Reshaping a minibinder against a bacterial MxaD family protein

The target was an MxaD family protein from bacteria: MAKAYYSLVLDHPADRVWSVIRPFDHYAWAGVVAETVIEDGRRGDQVGSVRRVTYRGQTLRQKLLAHSDAGRSYTYAFCGEPPFPVQHYEATIRVSPVVEMNAAFVEWWATFDCAADDRGRMIDQFERSGFAVWLGALRRFMAEADDPTVTPRPDTA

The starting binder had 66 residues and three helices: KKKKFSKEQESGFLAWFLISAPAFAEQNGVDPEEVEKLFEKIEKLAKKGNIDEVYRAVSEFFDRYQ

This is the structural model for those sequences.
Amino acid sequence: MAKAYYSLVLDHPADRVWSVIRPFDHYAWAGVVAETVIEDGRRGDQVGSVRRVTYRGQTLRQKLLAHSDAGRSYTYAFCGEPPFPVQHYEATIRVSPVVEMNAAFVEWWATFDCAADDRGRMIDQFERSGFAVWLGALRRFMAEADDPTVTPRPDTA
Amino acid sequence: KKKKFSKEQESGFLAWFLISAPAFAEQNGVDPEEVEKLFEKIEKLAKKGNIDEVYRAVSEFFDRYQ
């Protein structure tokens, strides 16, 4: 069992950060303008929902395995065989409050099996080309969403 | 060791990097032309089934701008 992991602290309340990432079909916060939809009209917080991400004619499909508002986390996998030389790939993103600072600790990780000679490369790739990039984009998204000179927050209207 | 990916797997693999590379480039001040060169290279390699070479090209891209 291999694990790829990345985390950061955001200067925003945990519930606010969670409200942004909790819909499985909301992906604009990751810094990529891609068409993202939930297949078959299912909800973005419904276990079993499939997220289809389409960019430049290429399509990635992922299935929601667990979703917890109480835990501020969700877990997903690829539909069918992963598009990497790995098996049993599951990824989780979780938001935890840093109560003393009213901030958010955000973790993103994946667990998977792979050949020993692929292990280091796969861990490095998921961390550096995925989680670190997308969490860095989340930091920018949250800063812009809360800036009164830019865009009103997408929460309650 | 040589694994042939299905067309669906190849598309998902490309999509995964296509959605991450632009954000990475913006965060690190990388010229957009370098991202487009990467996309062309990995798309061509993936069509030939050279998946290990795609992994290497992607890794080299991210290493170059760390």
């Amino acid at each position: 069992m291999a694990k790829a992991y990345y985390s950061l602290v955001l200067d925003h309340p945990a519930d606010r950060v969670w409200s942004v990432i909790r819909p499985f079909d909301h992906y604009a916060w990751a810094g990529v303008v891609a068409e993202t939809v939930i297949e078959d009209g299912r909800r973005g917080d419904q276990v079993g929902s499939v997220r289809r991400v389409t960019y430049r004619g290429q399509t990635l499909r992922q299935k929601l395995l667990a979703h917890s508002d109480a835990g501020r986390s969700y877990t997903y996998a690829f539909c069918g065989e992963p598009p990497f030389p790995v098996q049993h790939y599951e990824a989780t993103i979780r938001v935890s409050p840093v109560v003393e600072m009213n901030a958010a600790f955000v973790e993103w990780w994946a667990t998977f099996d792979c050949a020993a000679d692929d292990r280091g490369r796969m861990i490095d790739q998921f961390e550096r080309s995925g989680f670190a990039v997308w969490l860095g984009a989340l930091r920018r998204f949250m800063a812009e969403a809360d800036d009164p000179t830019v865009t009103p927050r997408p929460d309650t209207a | 060791k040589k694994k042939k990916f299905s067309k669906e797997q190849e598309s998902g693999f490309l999509a995964w990097f296509l959605i991450s590379a632009p954000a990475f480039a913006e965060q690190n001040g990388v010229d957009p032309e370098e991202v487009e060169k990467l996309f062309e290279k990995i798309e061509k390699l993936a069509k030939k089934g050279n998946i290990d070479e795609v992994y290497r090209a992607v890794s080299e891209f991210f290493d170059r701008y760390q």

All structures were computed, and the binding changes reflect predictions for each variant rather than measurements.

The binder's first helix lay along a largely hydrophobic site, with its W16 among target F78, F84, F126 and W134. Around that center, the target offered a strand carrying Q58 and T59, a proline-rich loop from P82 to P85, and several arginines. Each trial altered the best design so far, called the parent. Substitutions always refer to the binder, and the residues they touched belong to the target.

Trial 1 made S20L in the first helix, where serine had touched W134 and hydrogen-bonded to the S129 backbone. When it was introduced, predicted binding was essentially unchanged. Leucine rested against S129, G130, V133 and W134, so added nonpolar contact may have offset the lost hydrogen bond.

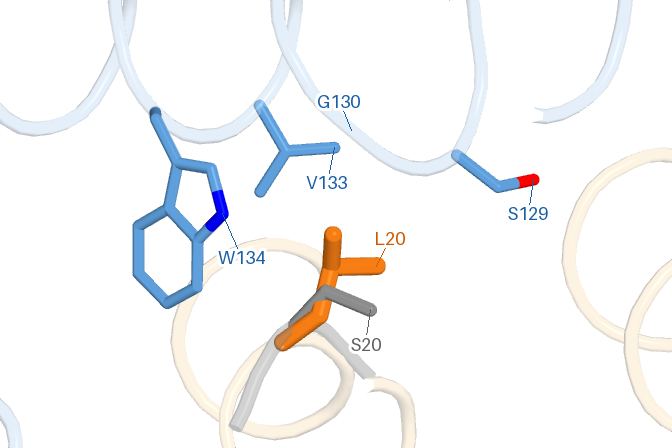
S20L, with the old side chain in gray, the new one in orange, and target S129, G130, V133 and W134 in blue. Only one of the repeated predictions is pictured each time, with dashes for its possible hydrogen bonds; the text goes by what most predictions agree on, which may be fewer bonds.

Trial 2 was L14G+F17S+I19A+E36H. L14 had touched Q58; F17 had met F84, Q125 and S129; I19 had met Y27, V32 and W134; and E36 had paired with R56. The computed outcome was no real change. G14 and H36 made no steady contact, S17 hydrogen-bonded to Q125, and A19 touched target Y55 and W134. The binder shifted, and new contacts from its F13 and W16 perhaps compensated.

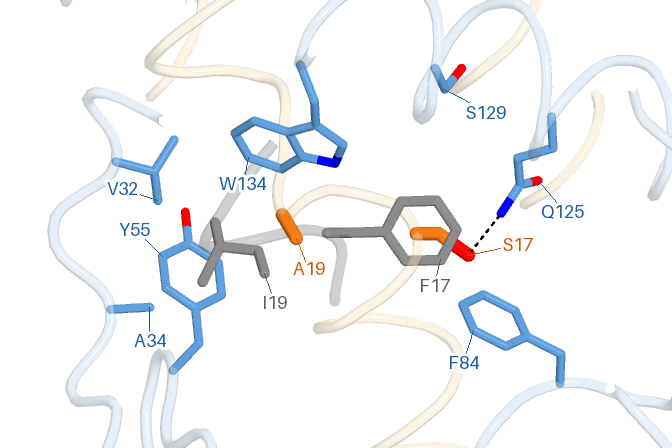
I19A and F17S near target V32, Y55, F84, Q125 and W134.

Trial 3 combined S11A+F13V+A15R+F62Y. S11 had hydrogen-bonded to Q58 and T59, which A15 also touched, while F13 had covered P83 and F84, and F62 had met S129. The swap left a far weaker predicted binder. R15 hydrogen-bonded to the strand and Y62 kept its contact, but A11 and V13 only grazed their partners. Loosening both strand and loop contacts plausibly hurt.

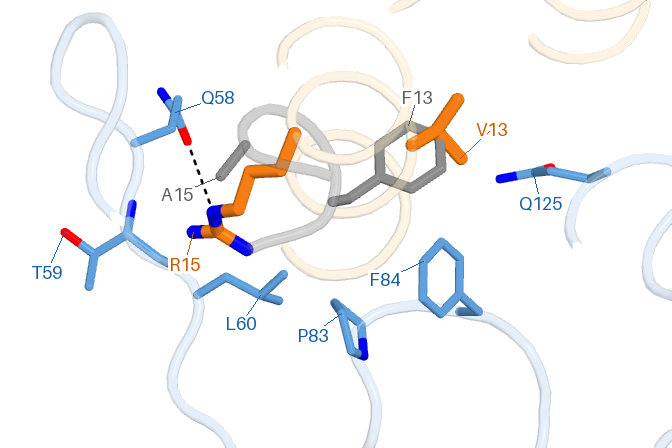
A15R and F13V near target Q58, T59, P83 and F84.

Trial 4 brought E8Y+A15Y+F17N+E36W. The glutamates had paired with R61 and R56, A15 had faced the strand, and F17 had touched F84, Q125 and S129. Once these were introduced, the modelled interaction weakened sharply. Y8 reached the proline-rich loop and Y15 spread over V53, Y55, Q58 and L60, while N17 and W36 hardly engaged. Binder S11 and G12 lost their hydrogen bonds to T59, suggesting that added bulk displaced the helix.

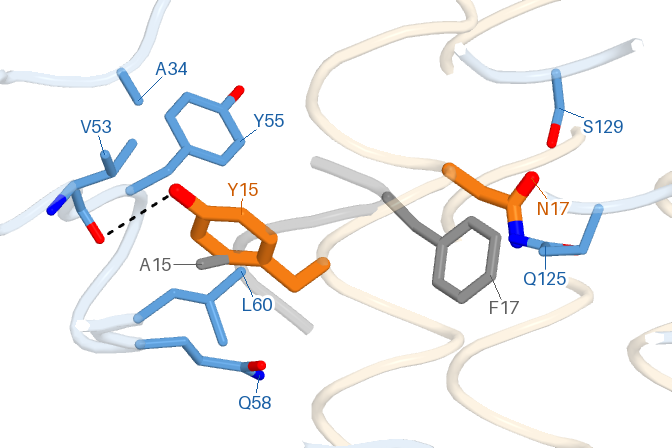
A15Y and F17N near target V53, Y55, L60, Q125 and S129.

Trial 5 made F62L in the third helix, where phenylalanine had touched S129. With it in the parent, predicted binding stayed about level. Leucine met Q125, R128 and S129, but binder F17 lost touch with F84 and Q125, possibly an even trade.

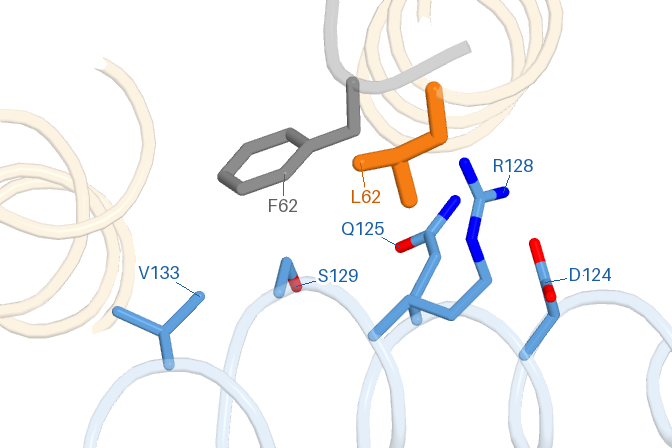
F62L near target Q125, R128 and S129.

Trial 6 was Q9Y+S11H+L18F+Q27V. Q9, S11 and Q27 had hydrogen-bonded to the backbones of P82, T59 and V133, respectively, and L18 had touched target Y55, R56 and Q58. The result was a decline in predicted binding. Y9 lay along the loop and F18 kept the same partners, but H11 and V27 largely disengaged. The lost hydrogen bonds probably contributed.

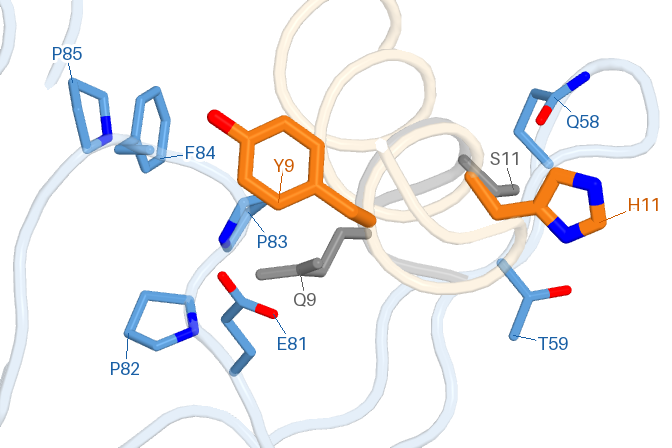
Q9Y and S11H near target Q58, T59 and E81 through P85.

Trial 7 made I19L, at a residue that had touched target Y27, V32 and W134. Swapping it in left an equally good binder in the prediction. Leucine kept those neighbors and added V53, and its similar size and greasiness likely made it interchangeable.

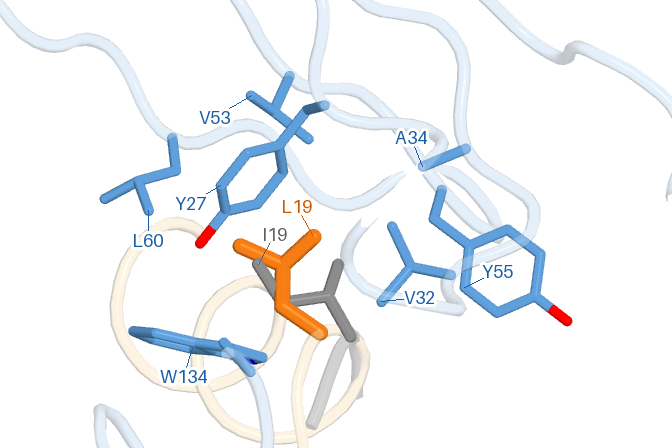
I19L among target Y27, V32, V53 and W134.

Trial 8 made Q9R, where glutamine had touched P83 and hydrogen-bonded to the P82 backbone. The modelled interaction persisted almost unaltered. Arginine formed a salt bridge with E81 and hydrogen bonds to the P82 and F84 backbones. Charged groups must shed water to pair, which may have cancelled the benefit.

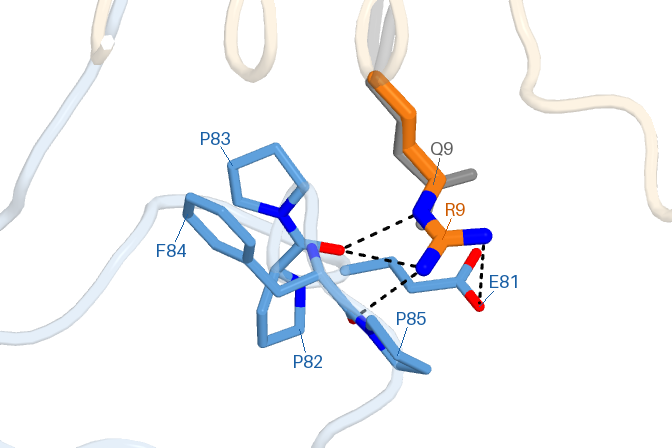
Q9R beside target E81 through P85.

Trial 9 combined K3Y+F17M+Q27L. K3, in the opening loop, had no steady partner; F17 had touched F84, Q125 and S129; and Q27 had hydrogen-bonded to the V133 backbone. When these entered the parent, predicted binding improved, and they were carried forward. Y3 touched P85 and hydrogen-bonded to D118 and R121, L27 covered V133, G136 and A137, and M17 only brushed Q125. Extending the interface at both ends may have outweighed the loss in the middle.

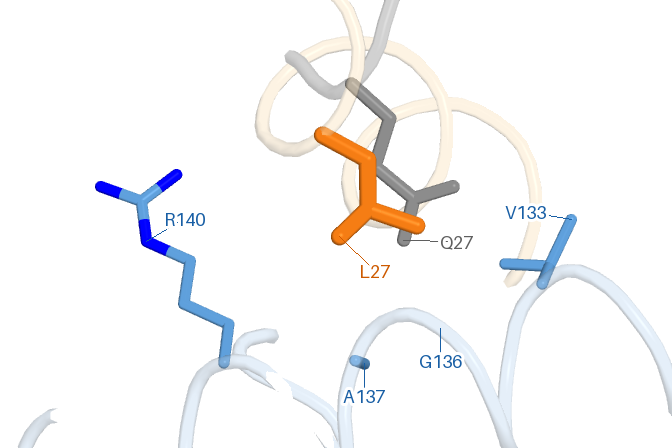
Q27L near target V133, G136, A137 and R140.

Trial 10 was L14I+A23I+D52N+Y55F. L14 had touched Q58, A23 had grazed A30 and V133, D52 had no steady partner, and binder Y55 had met R121 and Q125. The computed outcome was an improvement, making this the parent. I14 stayed on Q58, N52 remained free, I23 settled against A30 and V133, and F55 moved onto F84 and P85. Better hydrophobic matching is a plausible reason, though no substitution was isolated.

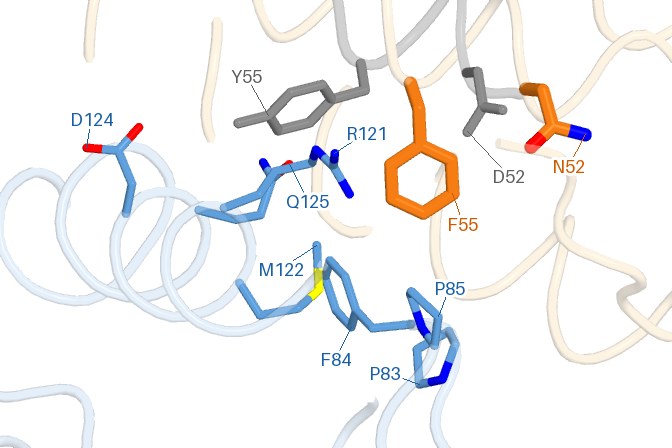
Y55F and D52N near target F84, P85, R121 and Q125.

Trial 11 brought K1N+F5I+Q9I+F13Y. K1 had paired with D118, while F5, Q9 and F13 had held the proline-rich loop. The exchange left a much weaker predicted binder. N1 and I5 lost contact, I9 lacked the hydrogen bond to P82, and Y13 stayed on P83 and F84. Binder Y3 also lost its hydrogen bonds, suggesting that the opening loop had come loose.

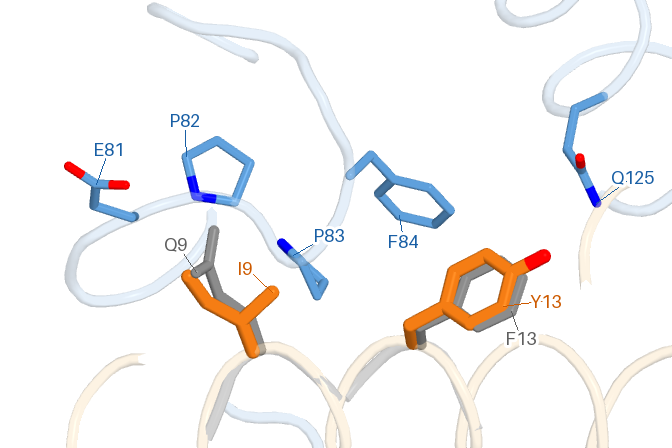
Q9I and F13Y beside target E81 through F84.

Trial 12 combined F5L+W16F+F39A. F5 had covered P83 through P85, W16 had filled the center and hydrogen-bonded to S129, and F39 had touched target Y55 and R56. With these in place, the modelled interaction held steady, and the parent was retained. L5 merely brushed P83 and A39 kept only R56, but F16 sat among L60, F78, F84 and F126. A smaller aromatic ring apparently sufficed there.

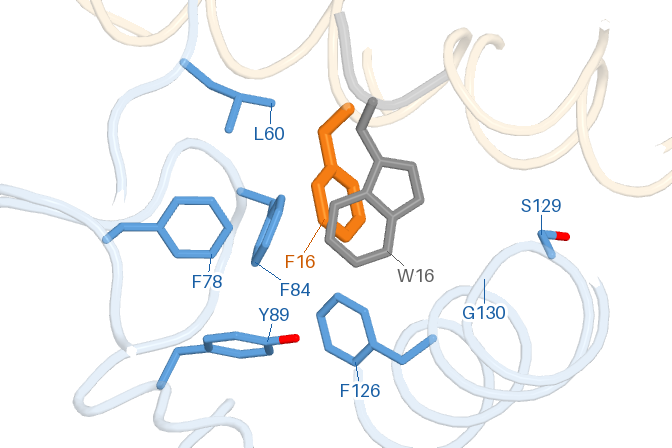
W16F among target L60, F78, F84 and F126.

Trial 13 was F5Q+I19V+F24Y+E26K. F5 had covered the loop; I19 had touched V32, A34, V53 and Y55; F24 had met V133; and E26 had paired with R140 and R153. When these were introduced, predicted binding fell steeply. Q5 hydrogen-bonded to the P83 backbone, V19 touched only W134, and Y24 stayed on V133. K26 put a positive charge beside R140, so repulsion likely added to the loss of nonpolar contact.

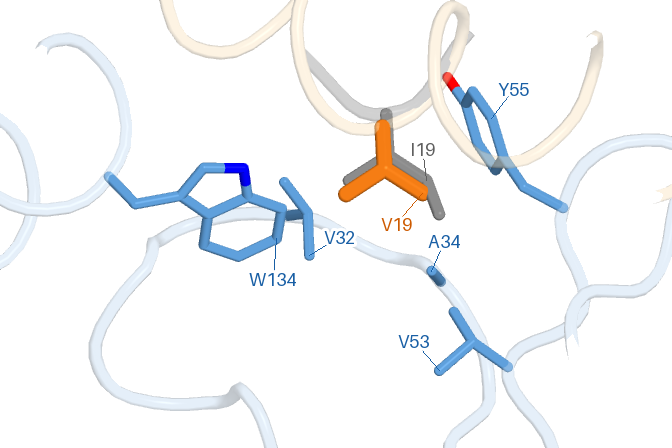
I19V among target V32, A34, V53, Y55 and W134.

Trial 14 made P22A in the first helix, where proline had no steady target contact. The outcome was a gain in predicted binding, and this became the parent. Alanine touched target V32 and Y55, while binder W16 gained L60 and I19 gained W134. Proline cannot donate a helical backbone hydrogen bond, so replacing it may have let the helix seat better.

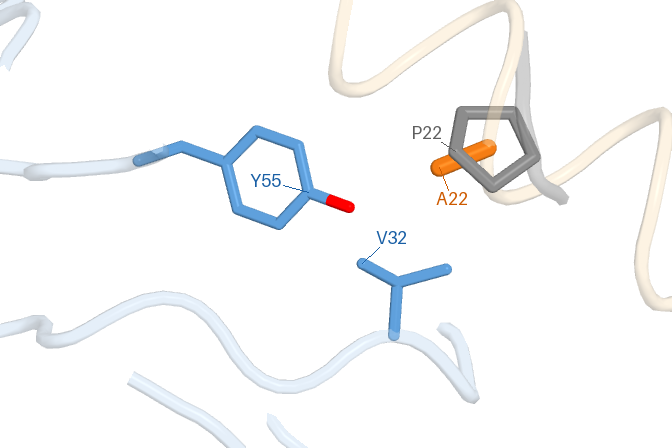
P22A beside target V32 and Y55.

Trial 15 made G12M, where glycine had shared a backbone hydrogen bond with T59. The swap left a comparable predicted binder and was not kept. Methionine lost that bond but reached L60, R61, F78 and P83, which presumably compensated.

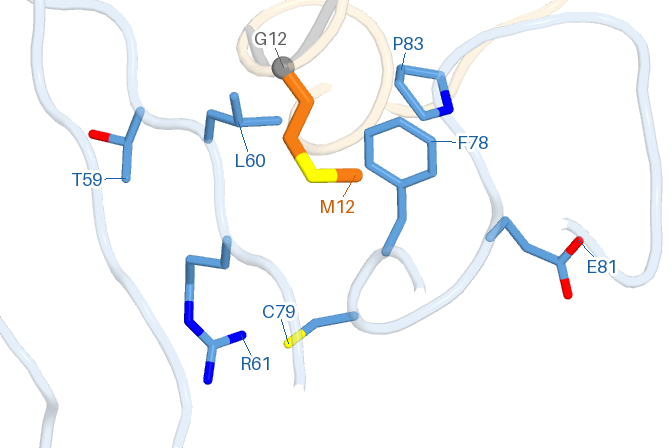
G12M near target T59, L60, R61, F78 and P83.

Trial 16 combined S11H+G12I+F13D. S11 and G12 had hydrogen-bonded to the strand, and F13 had covered P83 and F84. Once these were introduced, the modelled interaction weakened greatly. H11 had no steady partner, I12 skimmed P83, and D13 touched T59 instead of the loop. Losing the strand hydrogen bonds together with the aromatic contact was the likely cost.

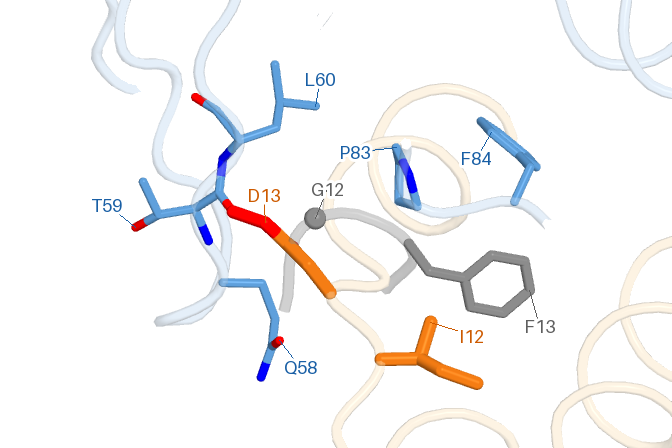
F13D and G12I near target Q58, T59, P83 and F84.

The best design came from trial 14, carried K3Y+L14I+F17M+P22A+A23I+Q27L+D52N+Y55F, and was predicted to bind far better than the start: KKYKFSKEQESGFIAWMLISAAIFAELNGVDPEEVEKLFEKIEKLAKKGNINEVFRAVSEFFDRYQ

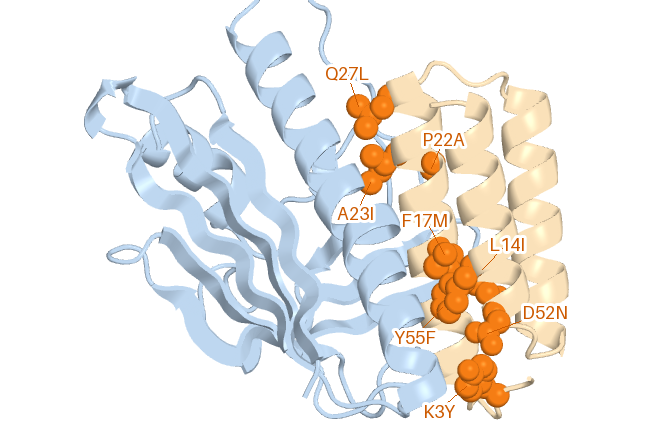
The final complex, with the target in pale blue, the binder in pale orange, and side chains that differ from the start as orange spheres.

For this target, the predictions favored a helix with an aromatic residue at binder position 16 in the hydrophobic center, and isoleucine or leucine at 19. They favored alanine over proline at 22, the only gain traced to a single substitution. As parts of larger sets, they also favored aliphatic side chains at 23 and 27 near target V133 and A137, tyrosine at 3 near D118, and phenylalanine at 55 near F84.

The predictions also favored keeping binder S11 for hydrogen bonds to the strand, F13 against the proline-rich loop, a small residue at 15, and an acidic residue at 26 facing the target's arginines. Every set that replaced S11 or F13, enlarged A15 or reversed the charge of E26 fared worse, so those are the changes to avoid, although none was tested alone.